Nanobody variants against the sporulation protein YabP

Our target was the sporulation protein YabP, from Clostridia: MENTRGTNRAEVQNITIENREKVHVTGVQNVVSFDNEAVVLETALGLLTIKGQELHINKLNLDDGQLAVDGEVLSLTYSDRSGIIGKSGSFFSRMFK

Our starting nanobody, numbered sequentially along its chain, was: EVQLVESGGGLVQPGRSLTLSCAASGFTGYILAVGWYRQAPGKQRELVAAIVGGLIYYADSVKGRFTISRDNAKNSIYLQMNSLRPEDTALYYCPAKEVEEGGQTVYWGQGTQVTVSS

Predicted starting complex, target first:
């Protein structure tokens, strides 16, 4: 029934971490936020937060659901979608700093 | 080289409308965030509206009157300003955050003046 939008198991998500310096993530639906200390991604498995230092996007292809981040990686955490709703003005202003 | 050029400002009467445009050129990466800031004389610069990823923000002072939009085909960001008030008088800027291989950078334009006066 529901195989007219992506006919494969695109929801299989992989995360590869090289030397705590590079993270490659598949199954990314959208980038919710990005700065030097945190990346928040919307995925089919929930929100994925990558925390670290000096984080930079190395590759971003939302058509393929791929993201690569370089930097010092501290943690990766899944959470429910509740973190998207109700973002404050300070969240948005920090994106331009 | 990246450029952001604001336009569409001018002198208008209260209650009228204006559409501001921000033409973006030279970007080779993903534009994660775009916004509109304004700064009135003697005041701090304030964020008026933004699009970050798929999320949209409006300052309380402009909700219901201003609409931010983005046209990826034209590499342009717009601010539709309706029901303008004298307190909307300010220099308006459009920042954008680009993410690409090797880094992220925030760019700013030079601004376009909006003056709302009788």
């Amino acid at each position: 029934m529901e195989n007219t939008r992506g006919t494969n198991r695109a929801e299989v998500q992989n995360i590869t971490i090289e030397n705590r310096e590079k993270v490659h993530v598949t199954g990314v639906q959208n980038v919710v936020s990005f700065d030097n200390e945190a990346v928040v991604l919307e995925t089919a498995l929930g929100l994925l937060t990558i925390k670290g230092q000096e984080l930079h996007i190395n590759k971003l292809n939302l058509d393929d659901g791929q993201l690569a981040v370089d930097g010092e990686v501290l943690s990766l955490t899944y959470s429910d979608r509740s973190g998207i709703i109700g973002k404050s003005g300070s969240f948005f202003s920090r994106m331009f700093k | 080289e990246v450029q952001l050029v604001e336009s569409g400002g001018g002198l208008v009467q209260p209650g009228r409308s204006l559409t501001l445009s921000c033409a973006a050129s030279g970007f080779t990466g993903y534009i994660l965030a775009v916004g509109w800031y304004r700064q009135a004389p003697g005041k701090q610069r304030e964020l008026v509206a933004a699009i970050v990823g798929g999320l949209i923000y409006y300052a309380d002072s402009v909700k219901g009157r201003f609409t931010i939009s983005r046209d990826n085909a034209k590499n342009s960001i717009y601010l539709q300003m309706n029901s303008l008030r004298p307190e909307d008088t300010a220099l308006y800027y459009c920042p954008a955050k680009e993410v690409e291989e090797g880094g992220q950078t925030v760019y700013w334009g030079q601004g376009t003046q909006v003056t709302v006066s009788s």

Every structure and binding outcome here came from computation, and none was measured.

We began with the edit E100H, in the binder's CDR3. The predicted effect on its hold on the target: neither tighter nor looser. Glu100 had only grazed target Ile57 and Asn58, and histidine found no lasting partner, so there was probably little to lose. The starting design remained the running best.

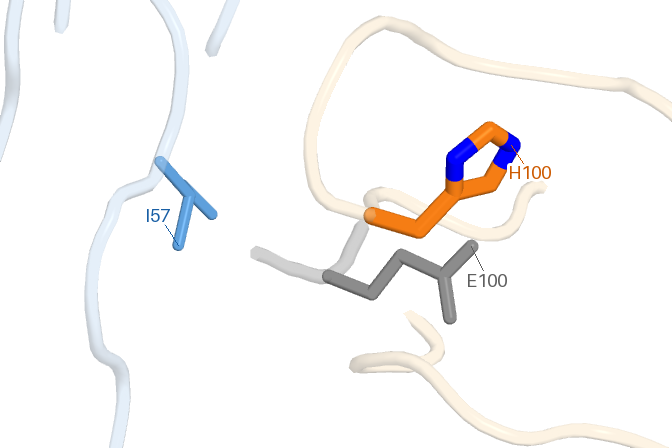
E100H is shown near target Ile57, with the old side chain gray, the new one orange and the target blue. Dashes in these pictures mark polar contacts in a single prediction; some don't hold up in repeat predictions, and the text doesn't count them.

Judged against the running best, the L55Y variant, edited in CDR2, had a firmer predicted hold. Leucine had rested against target Val32, Ile84, Phe91 and Phe92. Tyrosine kept all but Phe91 and hydrogen-bonded to target Glu42, which suggested that the site suited a ring with a polar tip. Binder Gly102 also gained a backbone-to-backbone hydrogen bond with target Ile57. We carried L55Y forward.

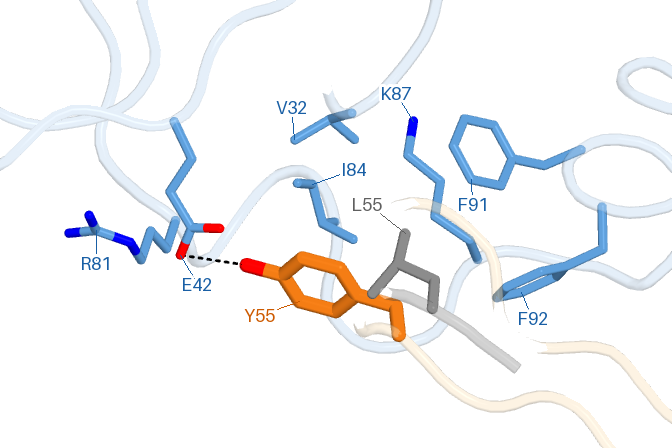
L55Y is shown among target Val32, Glu42, Ile84, Phe91 and Phe92.

When Y55N was introduced into the running best, modelled binding was weakened. Asparagine could not be placed reliably, so we can only infer that it was too short to replace tyrosine's packing and its bond to target Glu42. Tyrosine stayed.

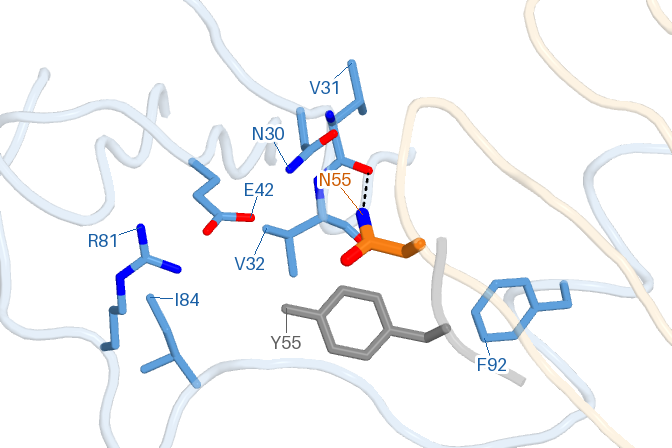
Y55N is shown with target Val32, Glu42, Ile84 and Phe92.

Applied to the binder's CDR1, G35P was predicted to be highly detrimental to binding. Glycine had only brushed target Phe96, and proline's placement was uncertain, so the contacts did not explain the loss. Proline restricts the backbone and lacks an amide hydrogen, and may have disturbed the nanobody's own fold.

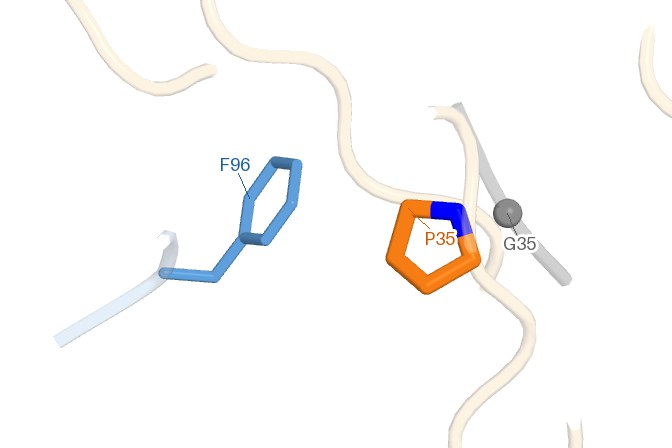
G35P is shown beside target Phe96.

Next came A96G, in CDR3. The computed effect on the binder's hold: essentially none. Alanine and glycine alike made only glancing contact with target Phe96, so the methyl group seemed to contribute little. The running best kept its alanine.

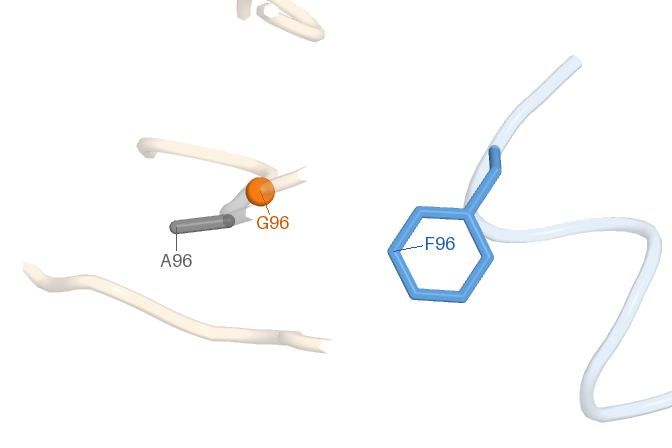
The binder's A96G edit is shown beside target Phe96.

Compared with the running best, the A33L variant had a looser predicted hold. In CDR1, the small alanine had nestled against target Met95 and Phe96. Leucine had no dependable position in the model, and perhaps lacked room there. That edit was dropped.

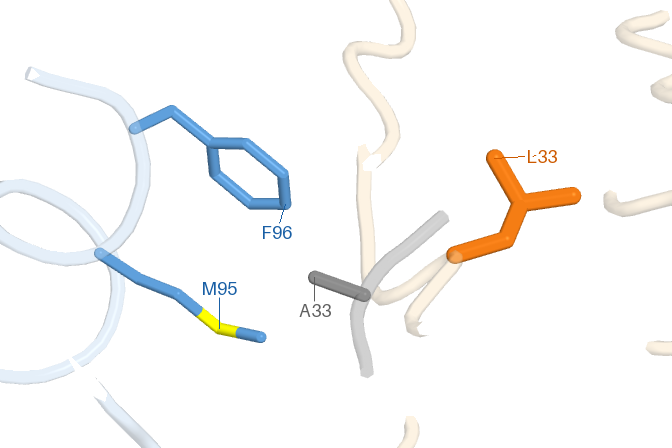
A33L is shown with target Met95 and Phe96.

When V99L was introduced into CDR3, predicted binding was greatly improved. Valine had leaned on target Ile57, while leucine, a carbon longer, reached target Phe34 as well. Bridging these hydrophobic side chains plausibly buried more oily surface, outweighing the loss of binder Glu101's packing against target Asn58. V99L joined L55Y in the running best.

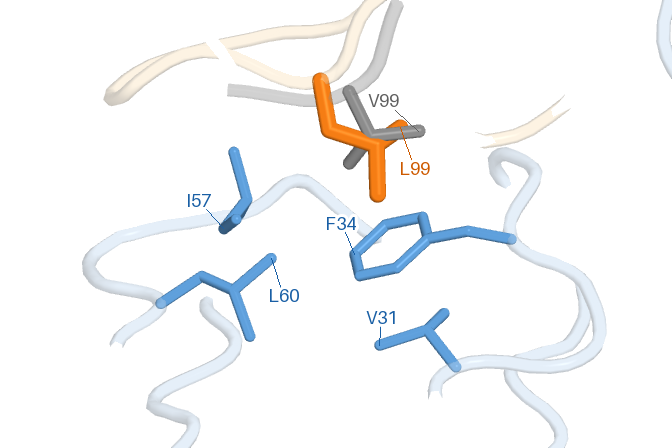
V99L is shown among target Val31, Phe34, Ile57 and Leu60.

Applied to this binder, A50M in CDR2 was predicted to be detrimental. Alanine had sat against target Phe92 and Phe96, and methionine added Met95. Other contacts appeared too, but binder Tyr55 lost its packing on target Phe92 and a hydrogen bond to target Arg81. The bulkier side chain may have shifted a good fit, and we left it behind.

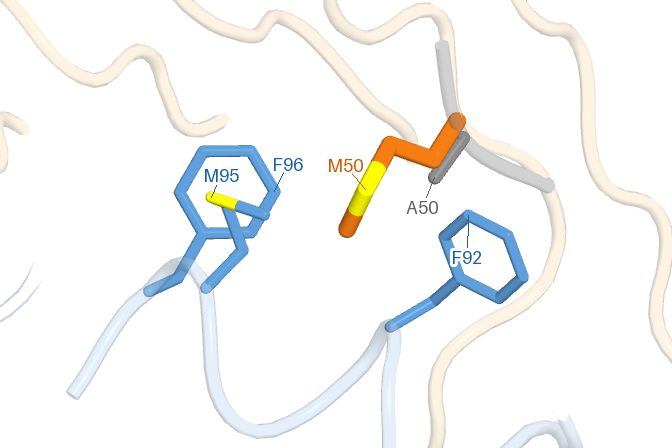
A50M is shown with target Phe92, Met95 and Phe96.

The next edit was Y55D. The expected effect on the binder's hold: looser. Aspartate formed a salt bridge with target Lys87 and still touched Phe92, but gave up tyrosine's contact with target Val32 and its hydrogen bonds to Glu42 and Arg81. As with asparagine, a short polar side chain seemed a poor substitute for the ring.

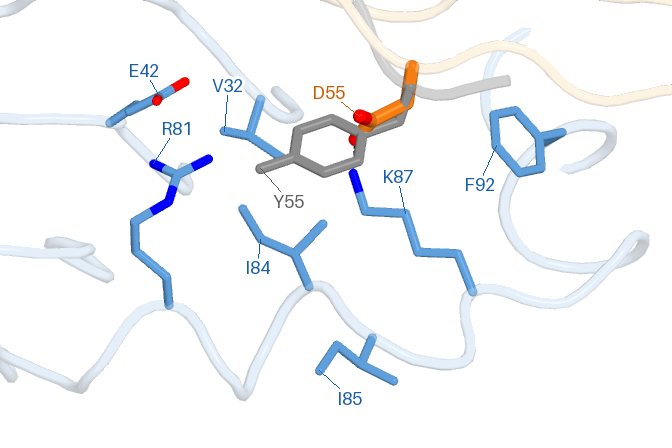
Y55D is shown among target Val32, Glu42, Arg81, Lys87 and Phe92.

Set against the running best, the Q104H variant had a firmer computed hold. In CDR3, glutamine had touched target Phe34 and hydrogen-bonded to the backbone of the target's Leu55. Histidine lay against target Phe34, Asp35 and Asn36, and hydrogen-bonded to Asn36. Its flat, polar ring apparently suited this mixed patch, although binder Tyr55 lost its bond to target Arg81. Q104H was carried forward.

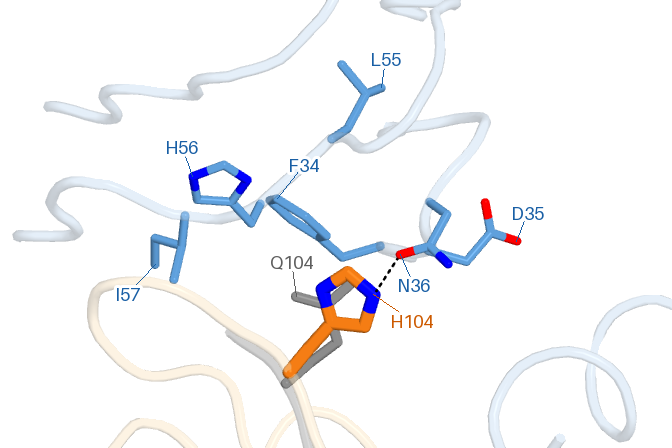
Q104H is shown with target Phe34, Asp35, Asn36 and Leu55.

When K97I was introduced into the running best, modelled binding was sharply weakened. This CDR3 lysine had touched target Met95 and hydrogen-bonded to the backbone of target Phe34. Isoleucine packed against both and against target Phe96, but its side chain could donate no hydrogen bond. That bond may have mattered more than the added packing, though contacts also shifted elsewhere. Lysine stayed.

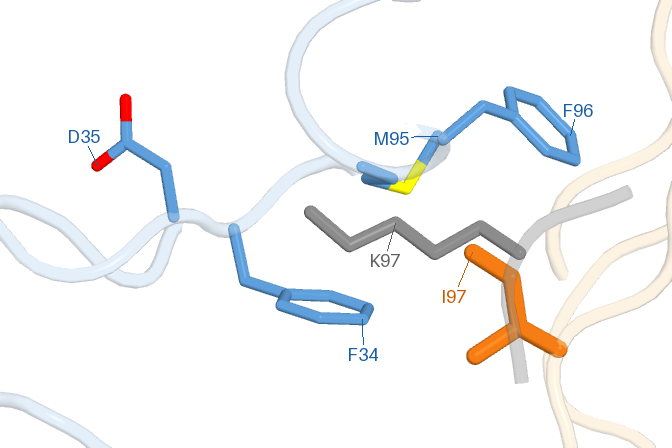
K97I is shown with target Phe34, Asp35, Met95 and Phe96.

Applied to CDR3, E101W was predicted to harm binding. Glutamate had merely skimmed target Ile57 and Asn58. Tryptophan settled against Asn58, and contacts were added elsewhere, including a hydrogen bond from binder Tyr30 to target Asn30. These gains did not explain the outcome, and the edit was set aside.

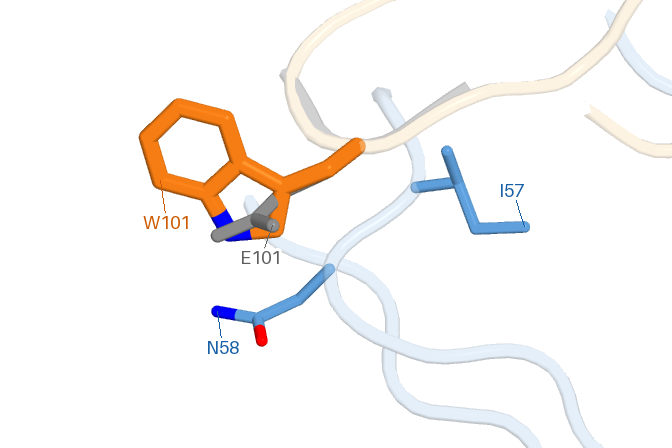
E101W is shown beside target Ile57 and Asn58.

Then came H104T. The predicted effect on the binder's hold: much looser. Threonine scarcely reached target Phe34, and lost histidine's contacts with Asp35 and Asn36. Farther away, binder Tyr55 lost its hydrogen bond to target Glu42. Threonine probably lacked the reach of either glutamine or histidine, and histidine remained.

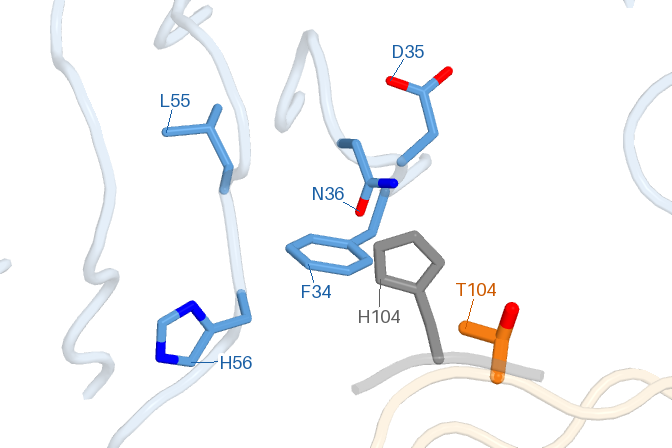
H104T is shown with target Phe34, Asp35 and Asn36.

Judged against the running best, the G53A variant had a far looser modelled hold. This CDR2 glycine had hydrogen-bonded through its backbone to target Asn30. Alanine instead pressed on target Val32, while binder Tyr55 lost its packing against target Val32 and Glu42. Even a methyl group may have crowded or reshaped the loop. Glycine was kept.

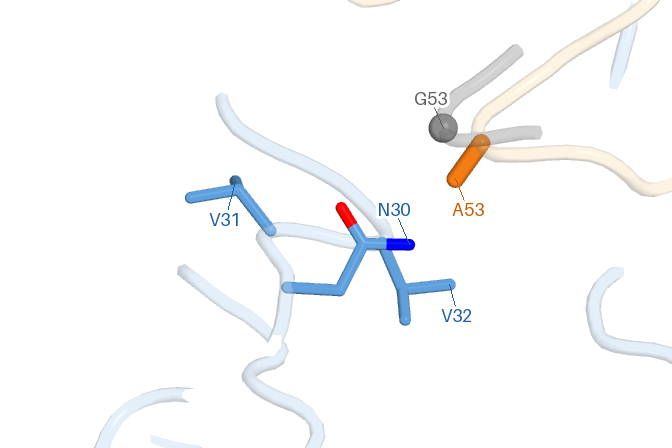
G53A is shown with target Asn30, Val31 and Val32.

When E101F was introduced, predicted binding was left essentially unchanged. Like tryptophan, phenylalanine lay against target Asn58, which glutamate had hardly reached, while binder Leu99 lost contact with target Ile57. Neither ring helped, suggesting that there was little to gain by covering Asn58. The running best stood.

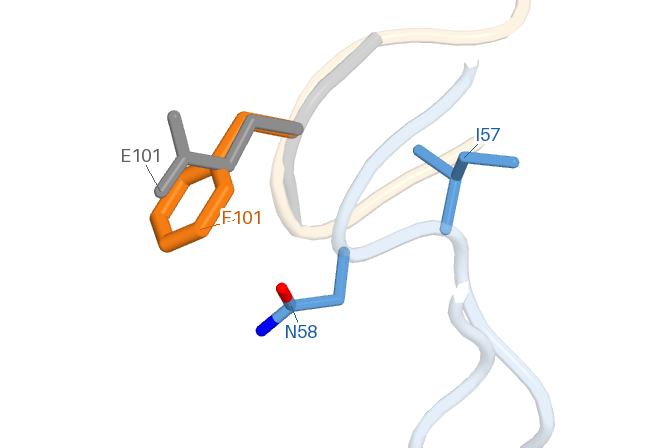
E101F is shown beside target Ile57 and Asn58.

Applied to this binder, P95A in CDR3 was predicted to be neutral for binding. Proline and alanine both rested against target Phe96, so either small side chain seemed adequate, despite some shifts in neighboring contacts. The edit was not carried forward.

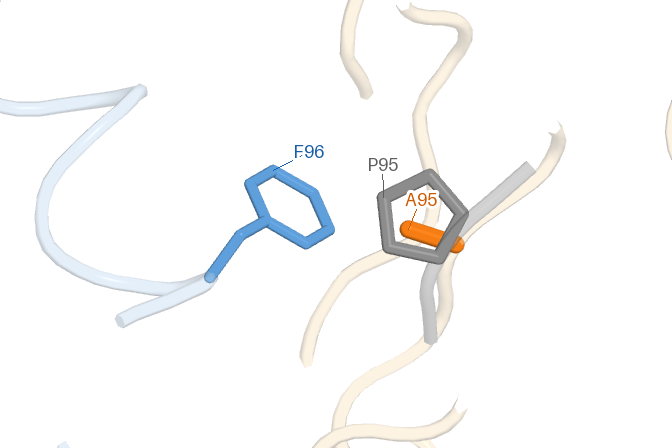
P95A is shown beside target Phe96.

The best design overall carried L55Y, V99L and Q104H. It ranked far above the start in predicted binding, with moderate confidence in its modelled interface. Its sequence was: EVQLVESGGGLVQPGRSLTLSCAASGFTGYILAVGWYRQAPGKQRELVAAIVGGYIYYADSVKGRFTISRDNAKNSIYLQMNSLRPEDTALYYCPAKELEEGGHTVYWGQGTQVTVSS

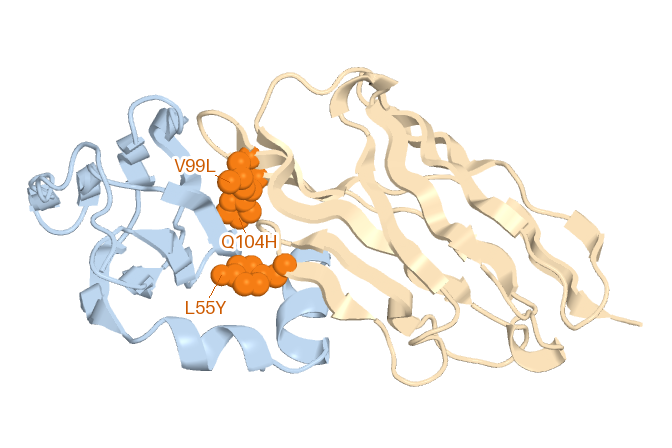
The whole final complex is shown with the target pale blue, the binder pale orange and the L55Y, V99L and Q104H side chains as orange spheres.

So what did this target want from a binder? The predictions favored close hydrophobic packing around the target's helical Phe92, Met95 and Phe96, supplied by binder Ala33, Tyr37, Leu47, Ala50, Val52, Tyr57, Pro95 and Val106. Along the target's strands, binder Tyr30 and Leu32 added packing, though no trial varied them. Leucine was favored at binder position 99, where it spanned target Phe34 and Ile57.

Where oily and polar surfaces met, the predictions favored rings that could also hydrogen-bond: binder Tyr55 toward target Glu42, and binder His104 toward target Asn36. They also favored keeping binder Lys97, bonded to the backbone of target Phe34, and binder Gly53, bonded to target Asn30.

On the binder, they argued against extra bulk at positions 33, 50 and 53, proline at 35, short polar side chains at 55 and 104, isoleucine at 97 and tryptophan at 101. Added contacts alone did not ensure stronger predicted binding, which seemed to depend on side chains fitting the available space while preserving the key hydrogen bonds.